# Side-chain swaps in a nanobody against a MaoC family dehydratase

The starting design was a nanobody modelled against a patch of loops and short helices on a MaoC family dehydratase.

Target sequence: MTQKGDPLPTIERVVTQDQIEKYARASGDFNPIHIDHDFAASTQFGGTIAHGMMVAATISEMMTAAFGRNWAESGSMKIRFRSPVKPGQRITTQGSVRRVDAAEGIKRISCTVSVVKDDGETAIAGQAEVRLSAGSK

Starting nanobody: QLQLVESGGGLVQPGGSLRLSCEASGFTFSSYVMGWYRQAPGKQRELVAFITDTGRTKYADSVKGRFTISRDNAKNTVYLQMNSLRPEDTAIYYCAAFSYRDGKSYNYWGKGTPVTVSS

This is the structural model for those sequences.
Amino acid sequence: MTQKGDPLPTIERVVTQDQIEKYARASGDFNPIHIDHDFAASTQFGGTIAHGMMVAATISEMMTAAFGRNWAESGSMKIRFRSPVKPGQRITTQGSVRRVDAAEGIKRISCTVSVVKDDGETAIAGQAEVRLSAGSK
Amino acid sequence: QLQLVESGGGLVQPGGSLRLSCEASGFTFSSYVMGWYRQAPGKQRELVAFITDTGRTKYADSVKGRFTISRDNAKNTVYLQMNSLRPEDTAIYYCAAFSYRDGKSYNYWGKGTPVTVSS
Repeated sequence: MTQKGDPLPTIERVVTQDQIEKYARASGDFNPIHIDHDFAASTQFGGTIAHGMMVAATISEMMTAAFGRNWAESGSMKIRFRSPVKPGQRITTQGSVRRVDAAEGIKRISCTVSVVKDDGETAIAGQAEVRLSAGSK
Repeated sequence: QLQLVESGGGLVQPGGSLRLSCEASGFTFSSYVMGWYRQAPGKQRELVAFITDTGRTKYADSVKGRFTISRDNAKNTVYLQMNSLRPEDTAIYYCAAFSYRDGKSYNYWGKGTPVTVSS
């Protein structure tokens, strides 16, 4: 039974430039800050950075691991991008159940979620929500 | 409301020239990287050229020496001069504007302008 304070599964990834370039092709987001080394090197970042939505996908993976099909059917998130993720960095999701609202055979689960980098900085912070119906297993 | 409007596409014979224009409105144009992308039927959208806010350019290998990107910040317009056109340049050409700030990517796309190179 899902309860307030329950931890969510952790997703851990090392972000690579190859993954970033694959994401650019799949998403159509060809901003040169992600894929053009010479351009990115001239910016304050000193190199390419990952797409924010590529990093946010790890939150979706965490929510899928926790809630399965219910995440795909009813999940939503409200997030802020706090800092960029660079190629070579390891990222780790964090999450916990913030609130459980139950009515008429529907449970609405609200979670606090984040993605942290191996340097200790937060890449993404926010909330995610999913609904569980009676007998959804 | 931010918009990108392309113009200058059309039908041209091989070896011909076209000049594409993209006029931007609703934002501070001078701070954006501007680019041209194209998509031929059945193919993925690909970079043609981009020009940075500082004027640096990059071109796809397939267009180097034939195409020139430029920008006029006073007119909020980016241009693509296309010379020595080939049938394989046939595509819908899209204008794009890119910025990155406050942890977010800001990407804007025009609706595209068709270019057909054929006899």

The binder's CDR3 loop supplied much of the interface. Its F98 rested on target F30, N31 and P32, its Y100 lay against target I33, F45 and I49, and its S99, S105 and N107 hydrogen-bonded to target N31, H34 and D29, respectively. From CDR1 and CDR2, V33, F50 and T52 gathered around target P32 and F39, while binder K58 paired with target D36.

All structures and binding effects here were predicted by a model, and experiments might show something different. Each mutant was made from, and compared with, the current lead, meaning the best design up to that point.

## N107D

Swapping binder N107 for aspartate was expected to hurt binding badly. The asparagine had hydrogen-bonded to target D29, and the mutant could not be placed on the target with confidence. Aspartate has nearly the same shape but replaces a hydrogen-bond donor with a negative charge, so repulsion from D29 was a plausible cause.

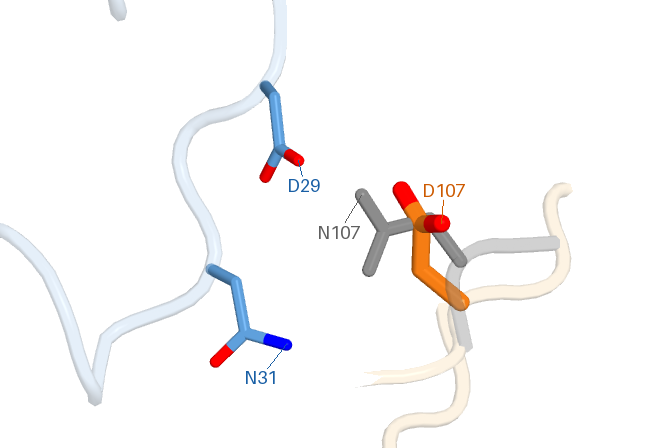
Binder swap N107D beside target D29 and N31, with the old side chain in gray, the new one in orange and target residues in blue. Each close-up shows one of several predicted models, with close polar atoms joined by dashes; the description keeps to bonds found in a majority of the models.

## S99N and N107K

Together, S99N and N107K were expected to hurt a great deal. Binder S99 had bonded through its backbone to target N31, and N107 to target D29, but the mutant had no reliable pose. Lysine might seem a natural partner for D29, yet opposite charges need suitable geometry. Either larger side chain could have crowded this polar patch.

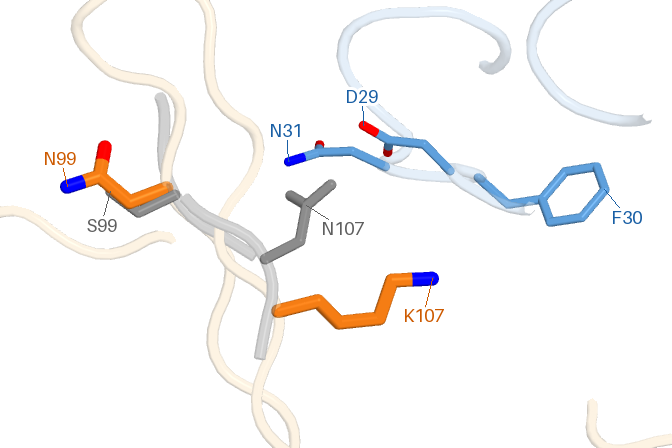
Binder swaps S99N and N107K near target D29, F30 and N31.

## K104F

The CDR3 swap K104F was expected to leave binding about the same. Lysine had leaned on target F81, and phenylalanine kept that contact while reaching target G52. Elsewhere there were both gains and losses: binder Y100, for example, picked up target F39 and let go of I49. An aromatic ring at 104 apparently offered no net advantage, and the swap was not kept.

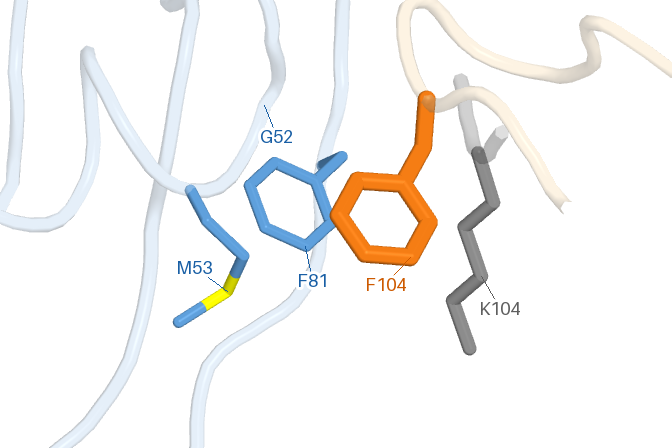
Binder swap K104F with target G52, M53 and F81.

## F50D

Binding was expected to be hurt by F50D, in CDR2. The phenylalanine had lain against target P32 and D36, and no dependable pose emerged without it. Aspartate probably fitted poorly because it removed a ring that could cover proline and brought a negative charge toward an acidic neighbour.

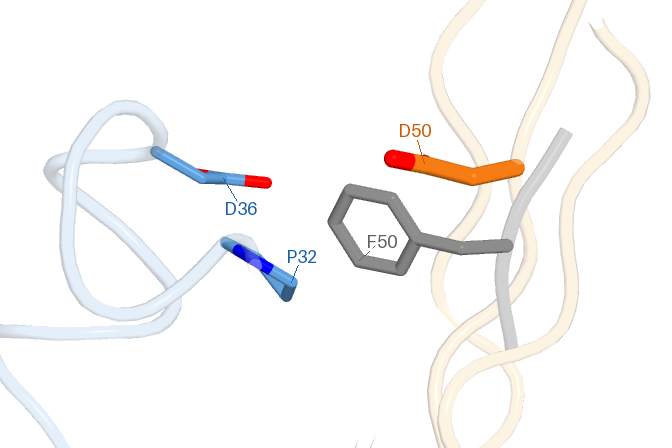
Binder swap F50D next to target P32 and D36.

## F98L

Leucine in place of binder F98 was expected to hurt. The ring had spread across target F30, N31 and P32, whereas the mutant's placement was uncertain. Leucine is hydrophobic too, which suggested that this stretch of the target needed the breadth or flatness of a ring as well.

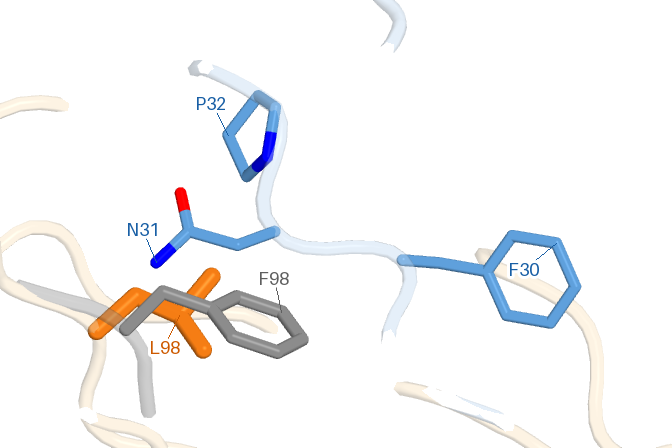
Binder swap F98L against target F30, N31 and P32.

## K58V and Y100S

The mutant combining K58V and Y100S was expected to hurt binding severely, and it had no trustworthy pose. Valine could not reproduce the salt bridge from binder K58 to target D36, and serine was presumably too small to cover target I33, F45 and I49 as Y100 had. The cost could not be divided between the swaps.

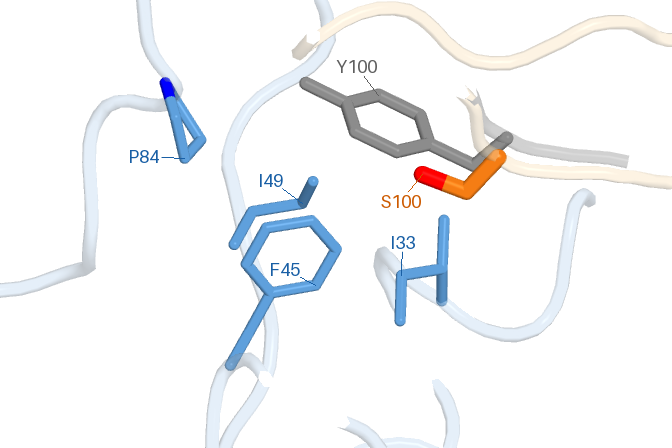
Binder swap Y100S near target I33, F45 and I49, with the mutant laid onto the earlier design's pose.

## R56Y and F98T

Pairing R56Y with F98T was expected to hurt greatly. Binder R56 had only grazed target D38 and S42, while F98 had sat against target F30, N31 and P32. The mutant could not be positioned reliably. Given the F98L result, losing the ring seemed the likelier cause, although the new tyrosine may have contributed.

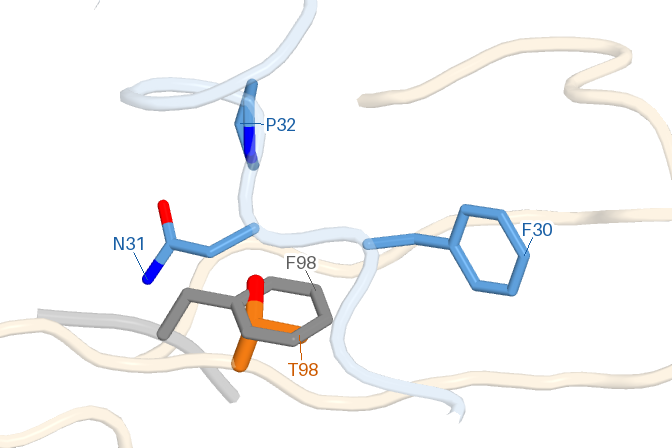
Binder swap F98T beside target F30, N31 and P32.

## R56A and Y100E

With R56A and Y100E, binding was expected to be badly hurt, and no clear pose remained. Alanine trimmed a binder side chain that had made little contact. Glutamate, however, put a charge where tyrosine had met target I33, F45 and I49. Burying a carboxylate against nonpolar residues is costly, which probably explained much of the loss, though neither swap was tested alone.

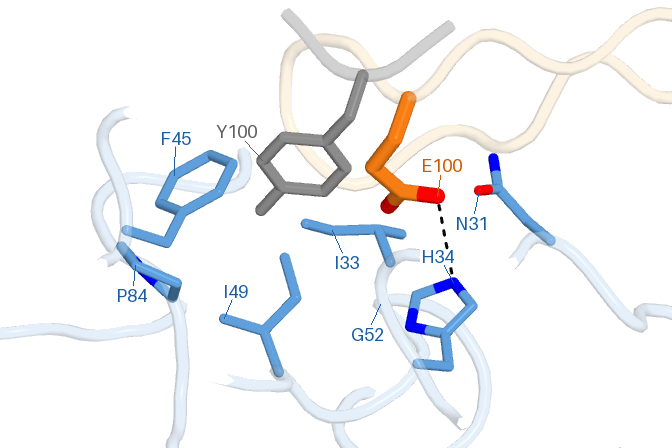
Binder swap Y100E among target residues including I33, H34, F45 and I49.

## Y100F and N107G

Little change in binding was expected from Y100F with N107G. Binder F100 covered target I33, F45 and I49 just as tyrosine had, while G107 gave up the hydrogen bond to target D29. Unless the effects cancelled, both the tyrosine hydroxyl and that bond were dispensable in this pose. This also suggested that N107D had suffered more from its added charge than from a lost bond. The starting design remained the current lead.

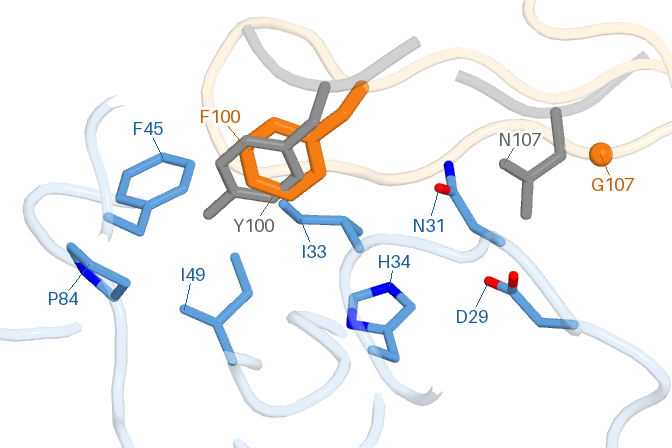
Binder swaps Y100F and N107G with target D29, I33, F45 and I49.

## V33W

In CDR1, V33W was expected to help binding greatly. Valine had touched target P32 and F39, whereas tryptophan stretched across target I33, F39, T43 and F45. Its broad indole ring probably covered a largely hydrophobic surface that valine was too short to reach.

The binder also shifted on the target. Its F50 moved from target P32 and D36 to F39 and S42, its T52 gained target S42, and its framework Y37 left target F30. This mutant became the current lead.

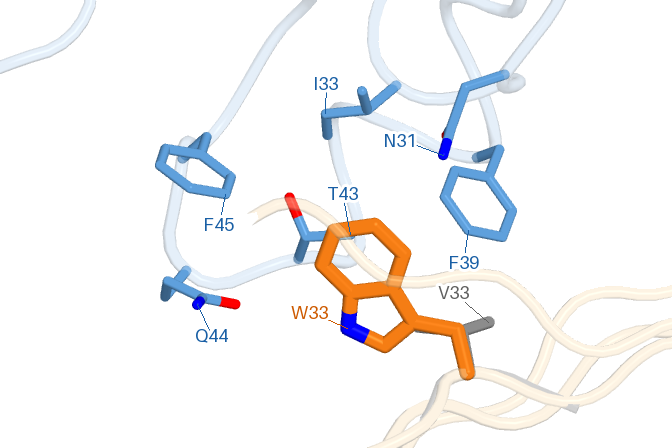
Binder swap V33W against target I33, F39, T43 and F45, with the old binder laid onto the new pose.

## G103H

Adding G103H to the current lead was expected to hurt. Glycine had hardly met the target, while histidine lay against target F81, R82 and S83 and hydrogen-bonded to the backbone of F81 and R82. Meanwhile, binder R56 and Y100 lost their bonds to the target backbone at S42 and G52, respectively. Those losses, or the loss of glycine's flexibility, may have outweighed the new contacts, and the swap was dropped.

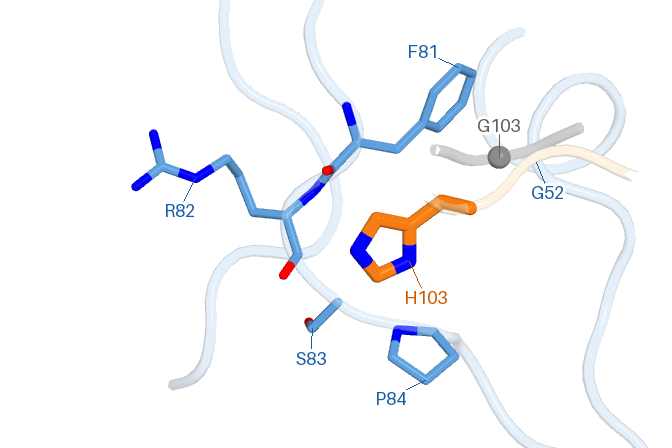
Binder swap G103H near target G52, F81, R82 and S83.

## R56S and S105D

R56S and S105D, made together, were expected to help. Binder S105 had hydrogen-bonded to target D29 and H34; aspartate bonded to N31 and H34 and nestled against both, despite lying close to the like charge of D29. The shorter S56 gave up arginine's bond to the backbone of target S42, and binder K58 switched its salt bridge from target D38 to D36.

A closer polar fit at 105 may have outweighed the repulsion, but neither swap could be credited alone. Both were carried into the current lead.

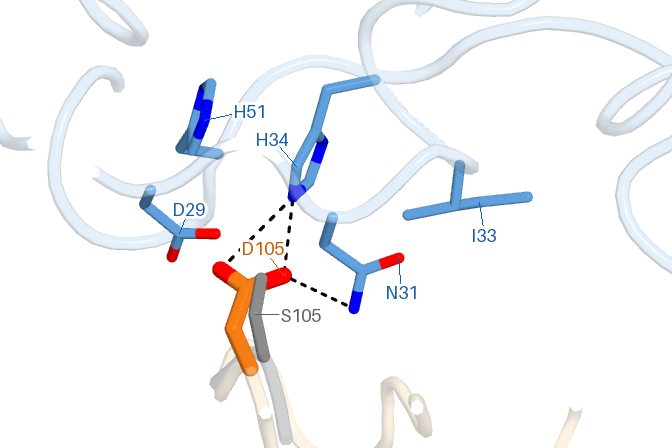
Binder swap S105D among target D29, N31 and H34.

## T52L

Replacing binder T52 with leucine was expected to help. In the current lead, threonine only brushed target F39 and S42, whereas leucine settled against both and against T43. The longer nonpolar side chain probably extended the surface already covered by binder W33. Nearby, binder F50 traded target P32 for S42, and K58 returned to target D38. L52 joined the current lead.

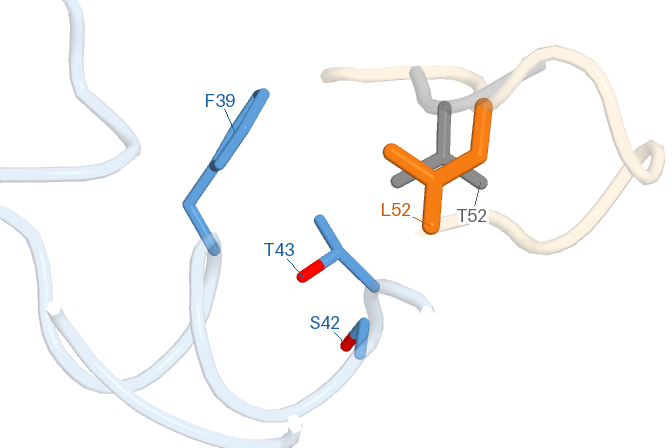
Binder swap T52L beside target F39, S42 and T43.

## D105L

The swap D105L was expected to hurt sharply, and it left the binder without a convincing pose. Leucine removed the like charge beside target D29, but it could not make aspartate's hydrogen bonds to target N31 and H34. Since both serine and aspartate had bonded here, the site appeared to need a small polar partner.

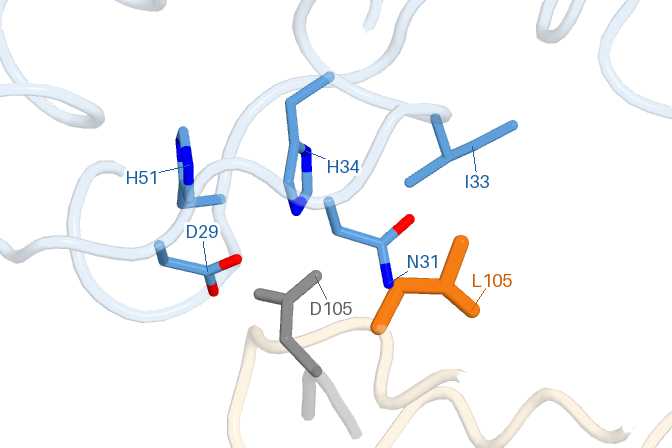
Binder swap D105L facing target D29, N31 and H34.

## D102S and D105G

Binding was expected to be severely hurt when D102S accompanied D105G. Binder D102 had made only glancing contact with target F81, while D105 had been bonded to target N31 and H34. The mutant's position was uncertain. Losing the side chain at 105 seemed the likelier cause, in line with D105L, although D102 might have helped shape the loop.

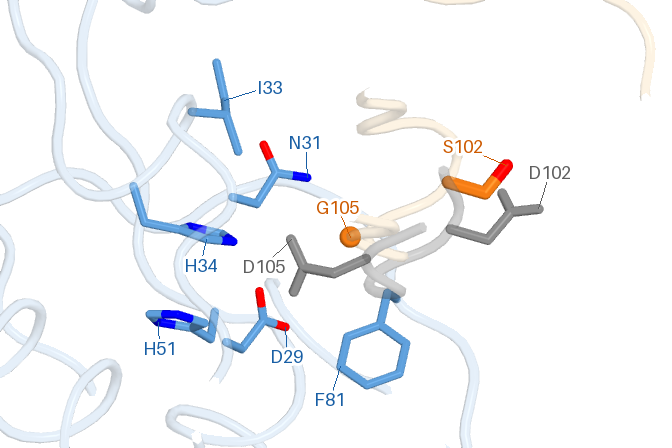
Binder swaps D102S and D105G near target N31, H34 and F81, with the mutant laid onto the earlier design's pose.

## S99D and Y100F

Combining S99D with Y100F was expected to hurt heavily, and no reliable pose was found. Binder S99 had made a backbone bond to target N31, so aspartate may have brought unwelcome bulk or charge there. Y100F had been tolerated alongside N107G, but Y100 had since gained a hydrogen bond to the backbone of target G52. Its hydroxyl might therefore have become important, leaving both swaps under suspicion.

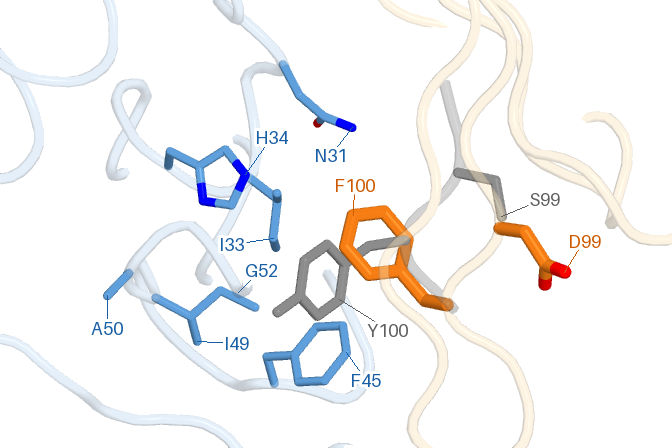
Binder swaps S99D and Y100F with target N31, H34, F45 and G52.

## W33F

Phenylalanine in place of binder W33 was expected to hurt a great deal. It kept tryptophan's contacts with target F39 and T43 but fell short of I33 and F45, and binder L52 lost target T43. Aromatic character alone was apparently insufficient, and the full span of the indole seemed to matter.

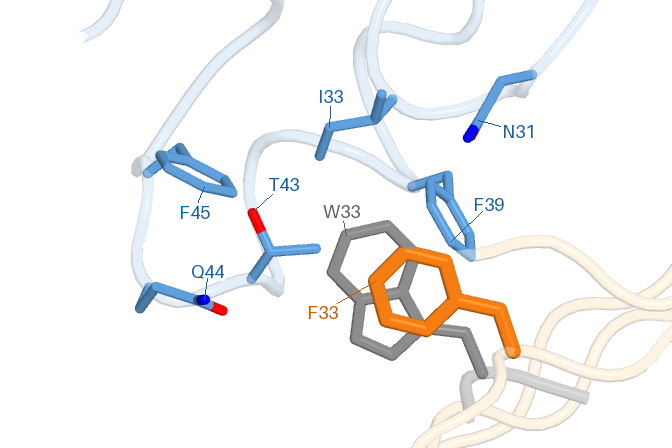
Binder swap W33F against target I33, F39, T43 and F45.

## W33L and N107S

The mutant carrying W33L and N107S was expected to hurt binding greatly. Binder L33 reached only target P32 and F39, as valine once had. The pose shifted, drawing binder L52 off target S42 and T43 and bringing the framework against target R25 and F30. Binder S107 preserved asparagine's hydrogen bonds to target D29 and N31, so the missing tryptophan was the more probable cause.

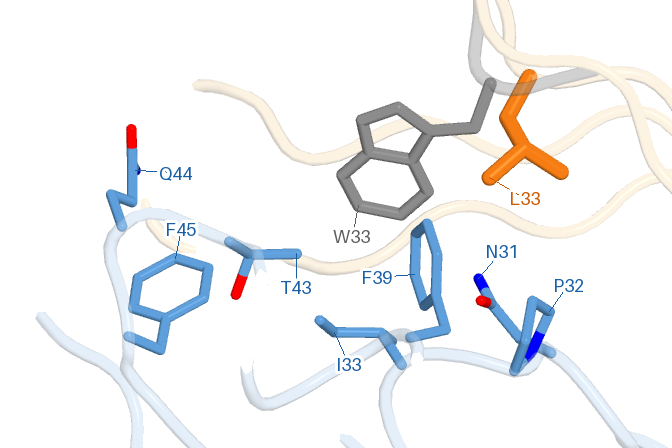
Binder swap W33L near target P32, I33, F39 and F45.

## What this target wants from a binder

The best design carried V33W, T52L, R56S and S105D, which together were expected to help binding greatly relative to the start.

Final nanobody: QLQLVESGGGLVQPGGSLRLSCEASGFTFSSYWMGWYRQAPGKQRELVAFILDTGSTKYADSVKGRFTISRDNAKNTVYLQMNSLRPEDTAIYYCAAFSYRDGKDYNYWGKGTPVTVSS

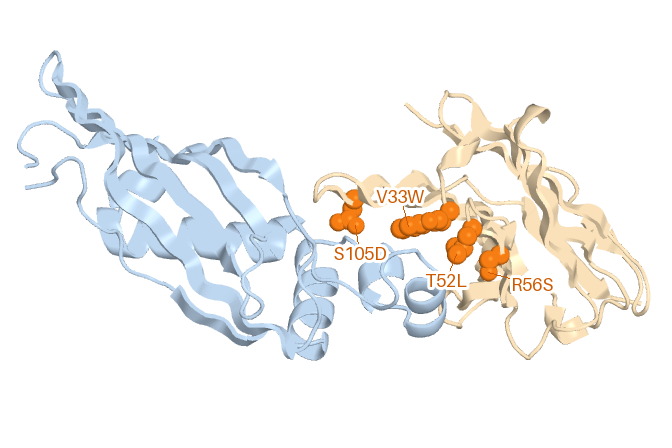
The whole final complex, with the target in pale blue, the binder in pale orange and the side chains that differ from the start as orange spheres.

The predictions favored broad nonpolar coverage of target I33, F39, T43 and F45. On the binder, that meant tryptophan at 33, supported by leucine at 52 and aromatic rings at 50 and 100. Binder F98 covered target N31 and P32, while K58 offered a positive charge to target D36 or D38.

Around target D29, N31 and H34, the predictions favored compact polar side chains: serine at binder position 99, aspartate at 105 (introduced alongside serine at 56) and a neutral residue such as asparagine at 107.

They disfavored shrinking binder W33, removing the rings at 50, 98 or 100, stripping the hydrogen-bonding group from 105, and placing an acid at 107. Both mutants that enlarged S99 also fared poorly, though each carried another swap. Extra bulk toward target F81, at binder position 103 or 104, brought no predicted benefit even when it added contacts.